# Refining a helical minibinder against a sigma-E family factor

How can a small protein cover a greasy surface that is studded with charges? That was the problem posed by this site on an RNA polymerase sigma-70 factor (Sigma-E family) from Barrientosiimonas. Its helices presented leucines, valines and aromatic rings among arginines and glutamates, so a binder had to bury nonpolar surface without stranding charged groups. Every structure and binding outcome described here was computed, and none was measured.

Target sequence: MSRATPTDRDLEELLRTYGGRLSALAWSLTGHRQDAEDLLQETFAQAIHRWERVVASRSVGAYLRTMMVNQFLTGRRRAASREVVSDAAVRDHEEAVVVDLDAAWTRDHLVRLVTRLPPRQRAVVVLRYLEELSVTETAEALRMSTGAVRSNTHRALRSLRGELEPEEDGVVAPVAPTTA

Starting binder, 66 residues: MSEEVLEKILEWYDEKLEELKEKYEKLKESGEDEDEELMRPVILPLFLAGRDEFRAWMEEYRRRRR

Modelled complex:
């Protein structure tokens, strides 16, 4: 039995334990079903290629998360010109989603807000608020300084606040007024 | 991929959703972490969309195996 490659049982156990986290992460980063499937498949293939490192890691979940995010960022560098051309790939179907919110928002609209963020900002938002990583943990996963993580968080929150605020008179205070 | 694995993934989504809802209720009551409360209208719908997309994928996968 080779320790360099997983069995089918190993792969099923990987999916049983981490499949939900990876699926949610892939969707949250990409915002598109096909892109999420591709990212998940690419991450899985990389995990198979590096199986000995995966099983020897201090935290398999954290290792896989870092693998996926880095795969996403690498792919977005290549797809940057493609994204400029094809940003309108999201279908216009309206579904009012009231998820304990003060106002009704279409789910498609909200997903589009996140997917319009620059890839590094999107990764920071997803890691900080969906994966609930600290600034330090996020910095380590993305190989950024903590200052860069805070800066990307600040810019992302400002961008999202401008899109989410329904008030017309602009009385609402800026979300991120302080700069370094 | 076994049916058991698919159900475990859906369970994870539902459990995580409940955790996020509880987190944001506490933040709303406290009012101390305005940045995280601002993220509530973004993160919850994004997570729900992901769960619904996974459920749709699972149903399609099941149909193809029949």
């Amino acid at each position: 039995m080779s320790r360099a490659t997983p069995t089918d049982r190993d792969l099923e156990e990987l999916l049983r334990t981490y499949g939900g986290r990876l699926s949610a992460l892939a969707w949250s980063l990409t915002g598109h079903r096909q892109d999420a499937e591709d990212l998940l498949q690419e991450t899985f293939a990389q995990a198979i290629h590096r199986w000995e490192r995966v099983v020897a890691s201090r935290s398999v979940g954290a290792y896989l998360r870092t693998m996926m995010v880095n795969q996403f960022l690498t792919g977005r560098r290549r797809a940057a010109s493609r994204e400029v051309v094809s940003d309108a790939a999201v279908r216009d179907h309206e579904e009012a989603v009231v998820v304990d919110l003060d106002a009704a928002w279409t789910r498609d609209h909200l997903v589009r807000l996140v997917t319009r963020l620059p890839p590094r900002q999107r990764a920071v938002v997803v890691l900080r608020y969906l994966e609930e990583l600290s600034v330090t943990e996020t910095a380590e996963a993305l190989r950024m300084s903590t200052g860069a993580v805070r800066s990307n968080t600040h810019r992302a929150l400002r961008s999202l606040r401008g899109e989410l605020e329904p008030e017309e008179d602009g009385v609402v205070a800026p979300v991120a007024p302080t700069t370094a | 991929m076994s049916e058991e694995v698919l159900e475990k993934i859906l369970e994870w989504y539902d459990e995580k959703l409940e955790e996020l809802k509880e987190k944001y209720e506490k933040l709303k009551e406290s009012g101390e972490d305005e940045d995280e409360e601002l993220m509530r209208p973004v993160i919850l719908p994004l997570f729900l969309a992901g769960r619904d997309e996974f459920r749709a994928w699972m149903e399609e996968y099941r149909r193809r195996r029949r």

In the starting model, the binder's first helix lay along target Leu15, Gly19, Gly20 and Ala24. Its second helix met target Trp27, Leu110, Val114, Tyr129, Leu130 and Leu157. Salt bridges reached target Arg33, Arg107 and Glu132. Each candidate was made from the best design so far and compared with it.

Candidate 1. Changing binder serine 2 to lysine and aspartate 35 to methionine was predicted to reduce affinity. Ser2 had only grazed target Glu12, whereas Lys2 formed a salt bridge with it. Met35 traded contact with target Leu157 for Tyr129 and Thr153, including a backbone hydrogen bond to Tyr129. Binder Met39 also lost target Leu160. The new contacts evidently did not repay the costs, though neither change could be blamed individually. Both were dropped.

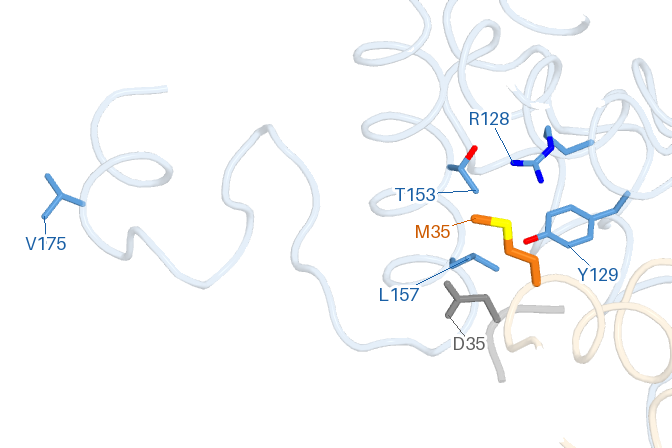
Binder aspartate 35 to methionine near target Tyr129, Thr153 and Leu157, with the old side chain gray, the new one orange and target residues blue. Here and below, any dashes link polar atoms that lie close in one sampled model; only those that persist from model to model count as bonds in the text.

Candidate 2. Alanine 49 to glutamine, in the binder's second helix, strengthened predicted binding. Ala49 had touched target Trp27 and Arg107, while Gln49 lay against Trp27 and Val111. The longer side chain plausibly filled space that a methyl group could not, with an amide suited to the polar surroundings. Elsewhere, binder Glu4 gained a salt bridge with target Arg16, and binder Val42 reached target Val114. This became the best design so far.

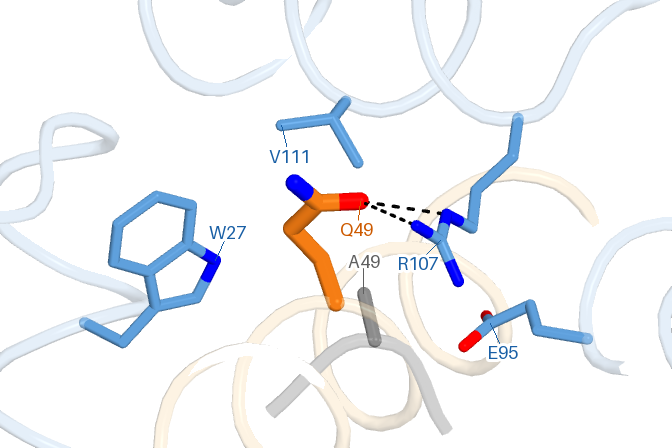
Binder alanine 49 to glutamine, with target Trp27, Arg107 and Val111.

Candidate 3. Binder glutamate 25 to tyrosine and isoleucine 43 to tyrosine were examined together. Predicted binding was greatly diminished, and the binder could no longer be placed reliably. Glu25 had made no lasting target contact, but Ile43 had nestled against target Tyr129 and Leu130. A bulky ring with a hydroxyl may have fitted poorly there, although the pairing left that unproven. Neither change was kept.

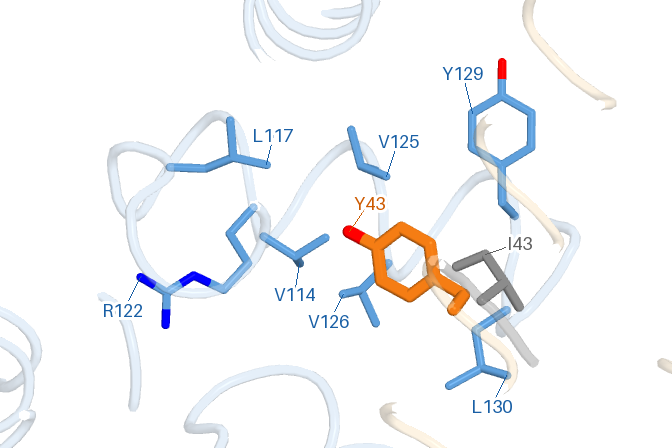
Binder isoleucine 43 to tyrosine, with target Val125, Val126, Tyr129 and Leu130.

Candidate 4. The changes were binder leucine 44 to isoleucine and leucine 48 to phenylalanine, and the modelled hold on the target was much looser. Position 44 had no persistent contact in either form. Leu48 had rested against target Arg107, a contact that Phe48 failed to keep. Binder Tyr13 also lost its hydrogen bond to target Ser23, while binder Val42 and Leu46 lost target Val114 and Val111, respectively. These scattered losses suggested that a change of side-chain shape had disturbed the wider fit. The pair was discarded.

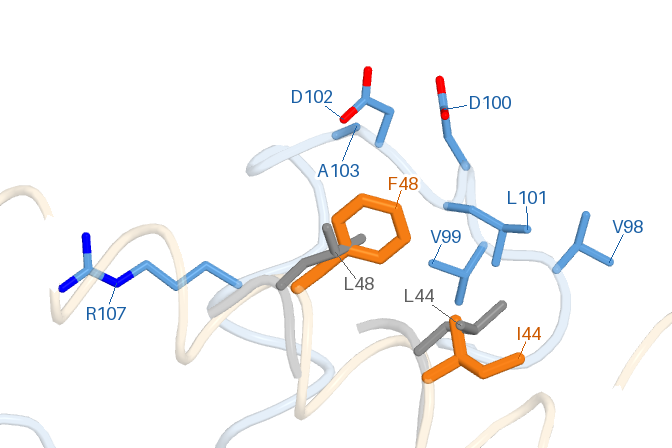
Binder leucine 48 to phenylalanine and leucine 44 to isoleucine, with target Val98, Leu101 and Arg107.

Candidate 5. When the binder carried glutamate 36 to aspartate and leucine 46 to isoleucine, its expected affinity fell. Glu36 had leaned on target Tyr129, which the shorter Asp36 scarcely reached. Ile46 kept the leucine's contacts with target Ser28 and Val111 and added Val114. The lost reach may have mattered, as may the lower helix propensity of both replacements. An added contact did not guarantee improvement, and both changes were set aside.

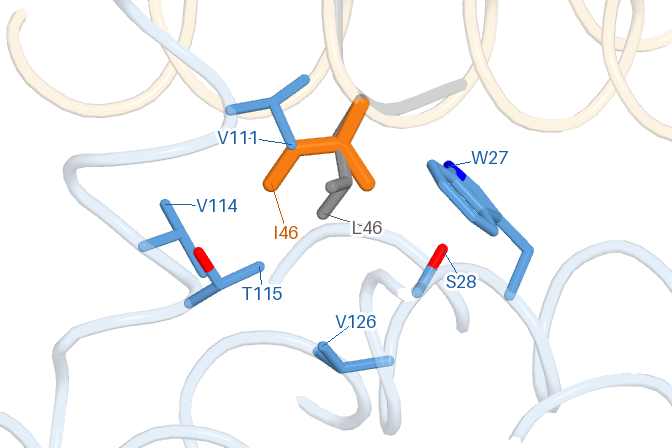
Binder leucine 46 to isoleucine, with target Ser28, Val111 and Val114.

Candidate 6. Versus the best design so far, a binder with lysine 8 to alanine and glutamate 37 to phenylalanine was predicted to bind better. Lys8 had lain against target Arg16, which Ala8 only brushed, so removing a positive charge beside another may have helped. Neither Glu37 nor Phe37 made a consistent target contact in these models, and binder Glu36 now sat near the like-charged target Glu132. The contacts therefore explained the gain incompletely. Both changes were carried forward.

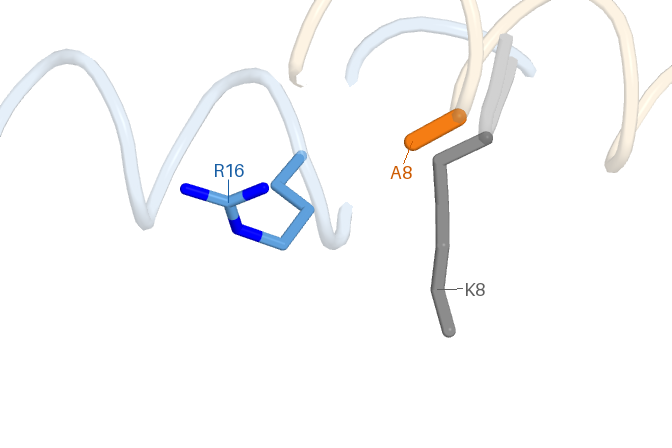
Binder lysine 8 to alanine, with target Arg16.

Candidate 7. Changing binder glutamate 4 to proline and arginine 51 to glutamine was predicted to reduce affinity sharply, leaving no trustworthy binding arrangement. Glu4 had been only lightly in touch with target Arg16 by this stage, and Arg51 had no stable target partner. Proline might have disturbed the start of the first helix, or Arg51 might have served a structural role, but the contacts could not say. Neither change was retained.

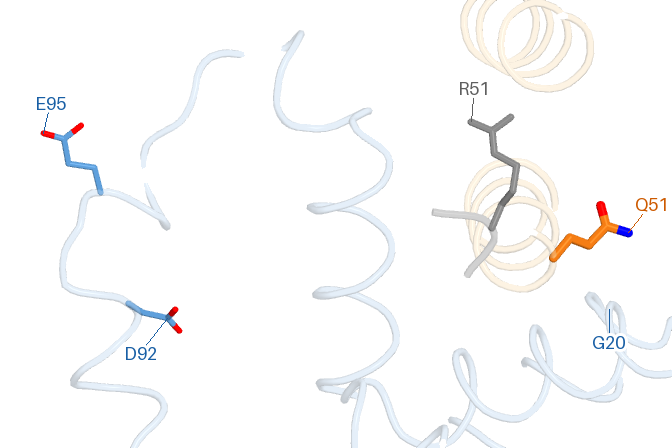
Binder arginine 51 to glutamine, with target Asp92 and Glu95.

Candidate 8. Leucine 17 to valine, in the binder's first helix, greatly weakened predicted binding. Neither residue had a lasting target contact, yet the binder shifted position. Its Lys16 lost the salt bridge to target Glu132, and its Pro41 lost target Leu164. Valine is smaller and less favorable in helices, so the leucine probably supported the shape that positioned those residues. Leu17 stayed.

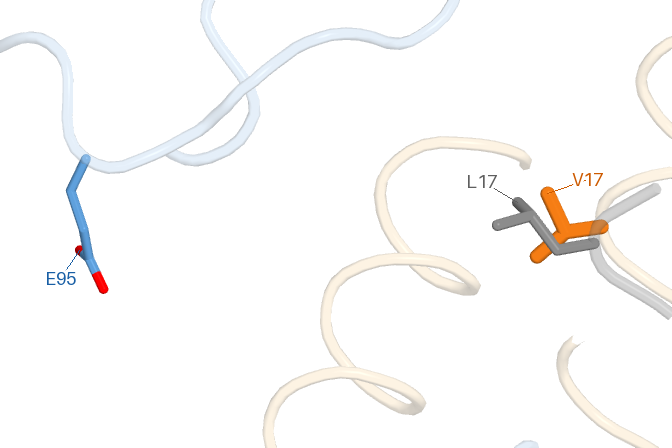
Binder leucine 17 to valine, with target Glu95.

Candidate 9. Here binder lysine 16 to arginine and arginine 51 to glutamate were examined. Computed binding was severely diminished, with no dependable placement on the target. Lys16 had formed a salt bridge with target Glu132, and arginine preserved its charge but altered its geometry. The charge reversal at position 51 removed no established target contact, although it was notable that candidate 7 had also replaced Arg51. The cause remained unresolved, and both changes were dropped.

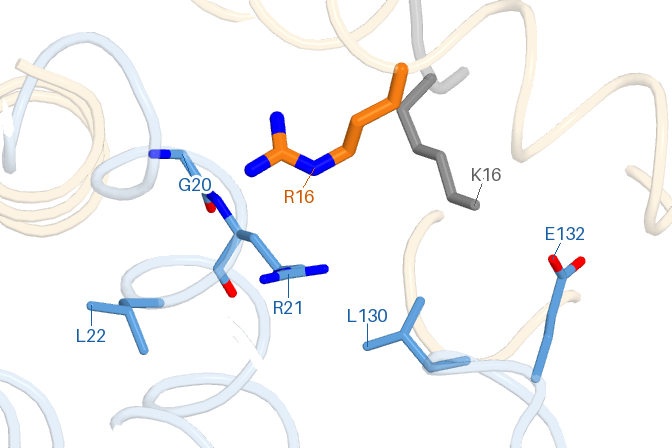
Binder lysine 16 to arginine, laid onto the earlier design's pose, with target Arg21, Leu130 and Glu132.

Candidate 10. With binder isoleucine 9 to tyrosine and glutamate 36 to isoleucine, the predicted hold was far looser. Tyr9 kept the isoleucine's contacts with target Gly19 and Gly20 and added Leu15. Ile36 shed the unfavorable proximity to target Glu132 but also lost Tyr129. The binder moved, and although its Glu34 and Asp35 found new contacts, its Met39 lost target Val125 and Leu157. Glycines let helices approach closely, so a large ring over them may have forced the movement. The pair was not kept.

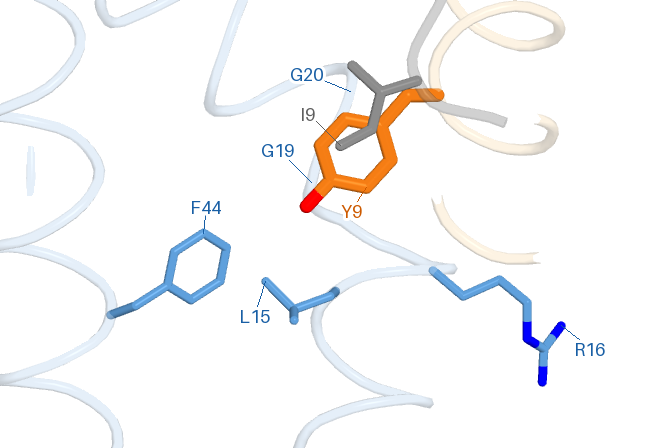
Binder isoleucine 9 to tyrosine, with target Leu15, Gly19 and Gly20.

Candidate 11. When the binder carried leucine 48 to glutamate, its predicted affinity fell steeply. Leu48 had lain against target Glu95 and Arg107, whereas Glu48 hardly met Arg107 and formed no salt bridge. Binder Pro41 and Pro45 also lost target Leu101 and Val99, respectively. Leucine probably fitted against the carbon stems of the charged side chains, while glutamate brought a negative charge near target Glu95. Together with candidate 4, this suggested that both shape and nonpolar character mattered. Leu48 remained.

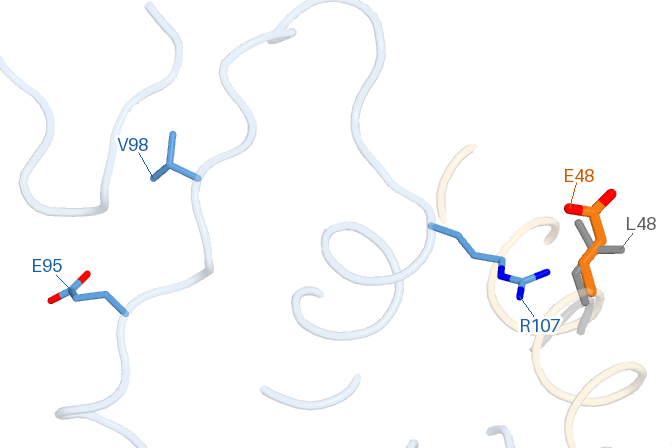
Binder leucine 48 to glutamate, with target Glu95, Val98 and Arg107.

Candidate 12. A binder with phenylalanine 47 to isoleucine and arginine 51 to proline was predicted to bind much worse than the best design so far, and its position became uncertain. Phe47 had covered target Ala24, which a smaller side chain might do poorly. Arg51 had no regular target contact, but proline within a helix removes a backbone hydrogen bond. Either change could have been responsible, and neither was adopted.

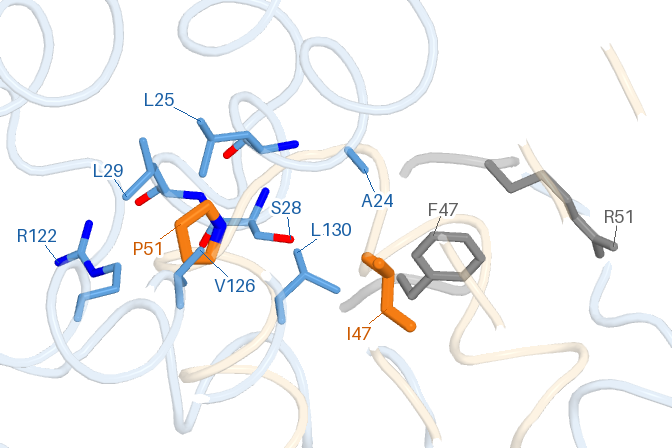
Binder phenylalanine 47 to isoleucine and arginine 51 to proline, laid onto the earlier design's pose, with target Ala24, Ser28 and Leu130.

Candidate 13. Changing binder aspartate 14 to glutamate and proline 41 to tyrosine was predicted to enhance affinity. Position 14 lacked a lasting target contact before and after. Pro41 had touched target Leu101 and Leu164, while Tyr41 lay against Leu110 and Leu164 and hydrogen-bonded to Asp102. A nonpolar ring with a polar tip seemed well suited to this boundary, though Glu14 might also have helped by favoring the helix. Nearby, binder Glu34 took over target Leu157 from Asp35, which gained a hydrogen bond to target Tyr129 as binder Glu36 lost touch with that ring. Both changes entered the best design so far.

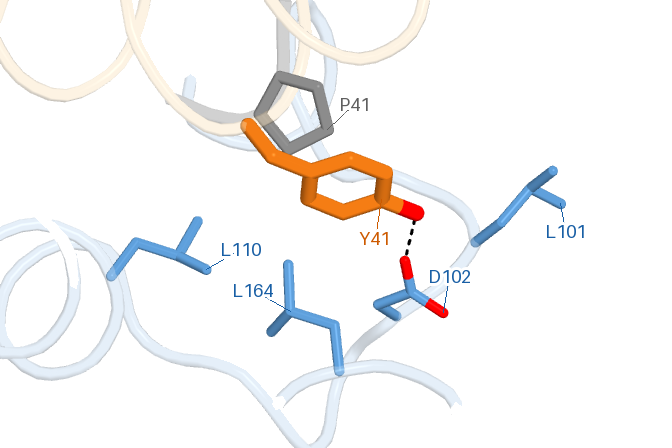
Binder proline 41 to tyrosine, with target Leu101, Asp102, Leu110 and Leu164.

Candidate 14. Arginine 55 to tyrosine, in the binder's second helix, drastically weakened predicted binding, and no convincing complex emerged. Arg55 had made no sustained target contact, so the contacts did not explain the result. Its charge or its role within the binder may have mattered. The arginine was retained.

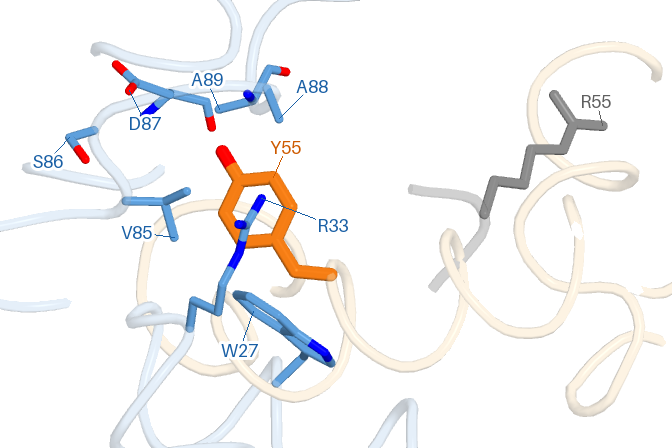
Binder arginine 55 to tyrosine, laid onto the earlier design's pose, with target Trp27, Arg33, Asp87 and Ala88.

Candidate 15. Binder arginine 40 to tyrosine was examined, and predicted binding was essentially unaffected. Arg40 had skimmed target Asp100, Leu101 and Asp102, whereas Tyr40 met Tyr129 and hydrogen-bonded to Glu132. Binder Asp35 exchanged its hydrogen bond to target Tyr129 for a salt bridge with Arg161, and binder Glu34 lost target Leu157. Gains and losses apparently balanced, and Arg40 was kept.

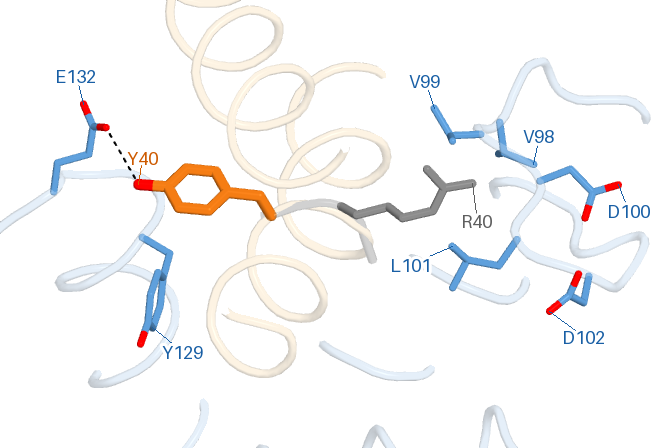
Binder arginine 40 to tyrosine, with target Asp100, Asp102, Tyr129 and Glu132.

The best design overall was candidate 13, which was predicted to bind far better than the start, with a confidently modelled interface. It carried Ala8, Glu14, Phe37, Tyr41 and Gln49. In its final model, binder Phe37 lay against target Leu157, Leu160, Arg161 and Leu164, contacts not evident when it was introduced, and binder Gln49 hydrogen-bonded to target Arg107.

Final binder sequence: MSEEVLEAILEWYEEKLEELKEKYEKLKESGEDEDEFLMRYVILPLFLQGRDEFRAWMEEYRRRRR

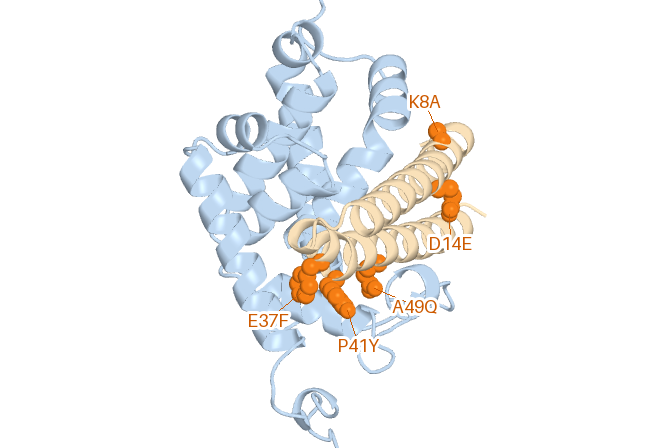
The whole final complex, with the target pale blue, the binder pale orange and side chains that differ from the start as orange spheres.

What did this target want from a binder? The predictions favored a nonpolar core on the second helix, with binder Leu38, Met39 and Ile43 around target Tyr129, Val42 and Leu46 at target Val114, Phe47 at target Ala24, and leucine at position 48. On the first helix, binder Ile9, Trp12 and Tyr13 covered the small target residues Gly19, Gly20 and Ala24. The improved designs added glutamine at position 49, the only gain isolated by a single change. Alongside other changes, they also added alanine at 8 and aromatic rings at 37 and 41, facing the target's leucines. Complementary charges bordered this core, with binder Lys16 and Lys23 at target Glu132, and binder Glu4, Asp33, Asp52 and Glu53 at target Arg16, Arg161, Arg107 and Arg33, respectively.

The predictions disfavored glutamate at binder position 48, valine at 17 and tyrosine at 55, although the last two positions had no lasting target contact. More tentatively, because these were tested only in pairs, they argued against tyrosine at 9 or 43, new prolines in the helices, and replacing Arg51. Overall, they favored extending the interface with suitably shaped side chains while preserving the residues that appeared to hold the binder in place.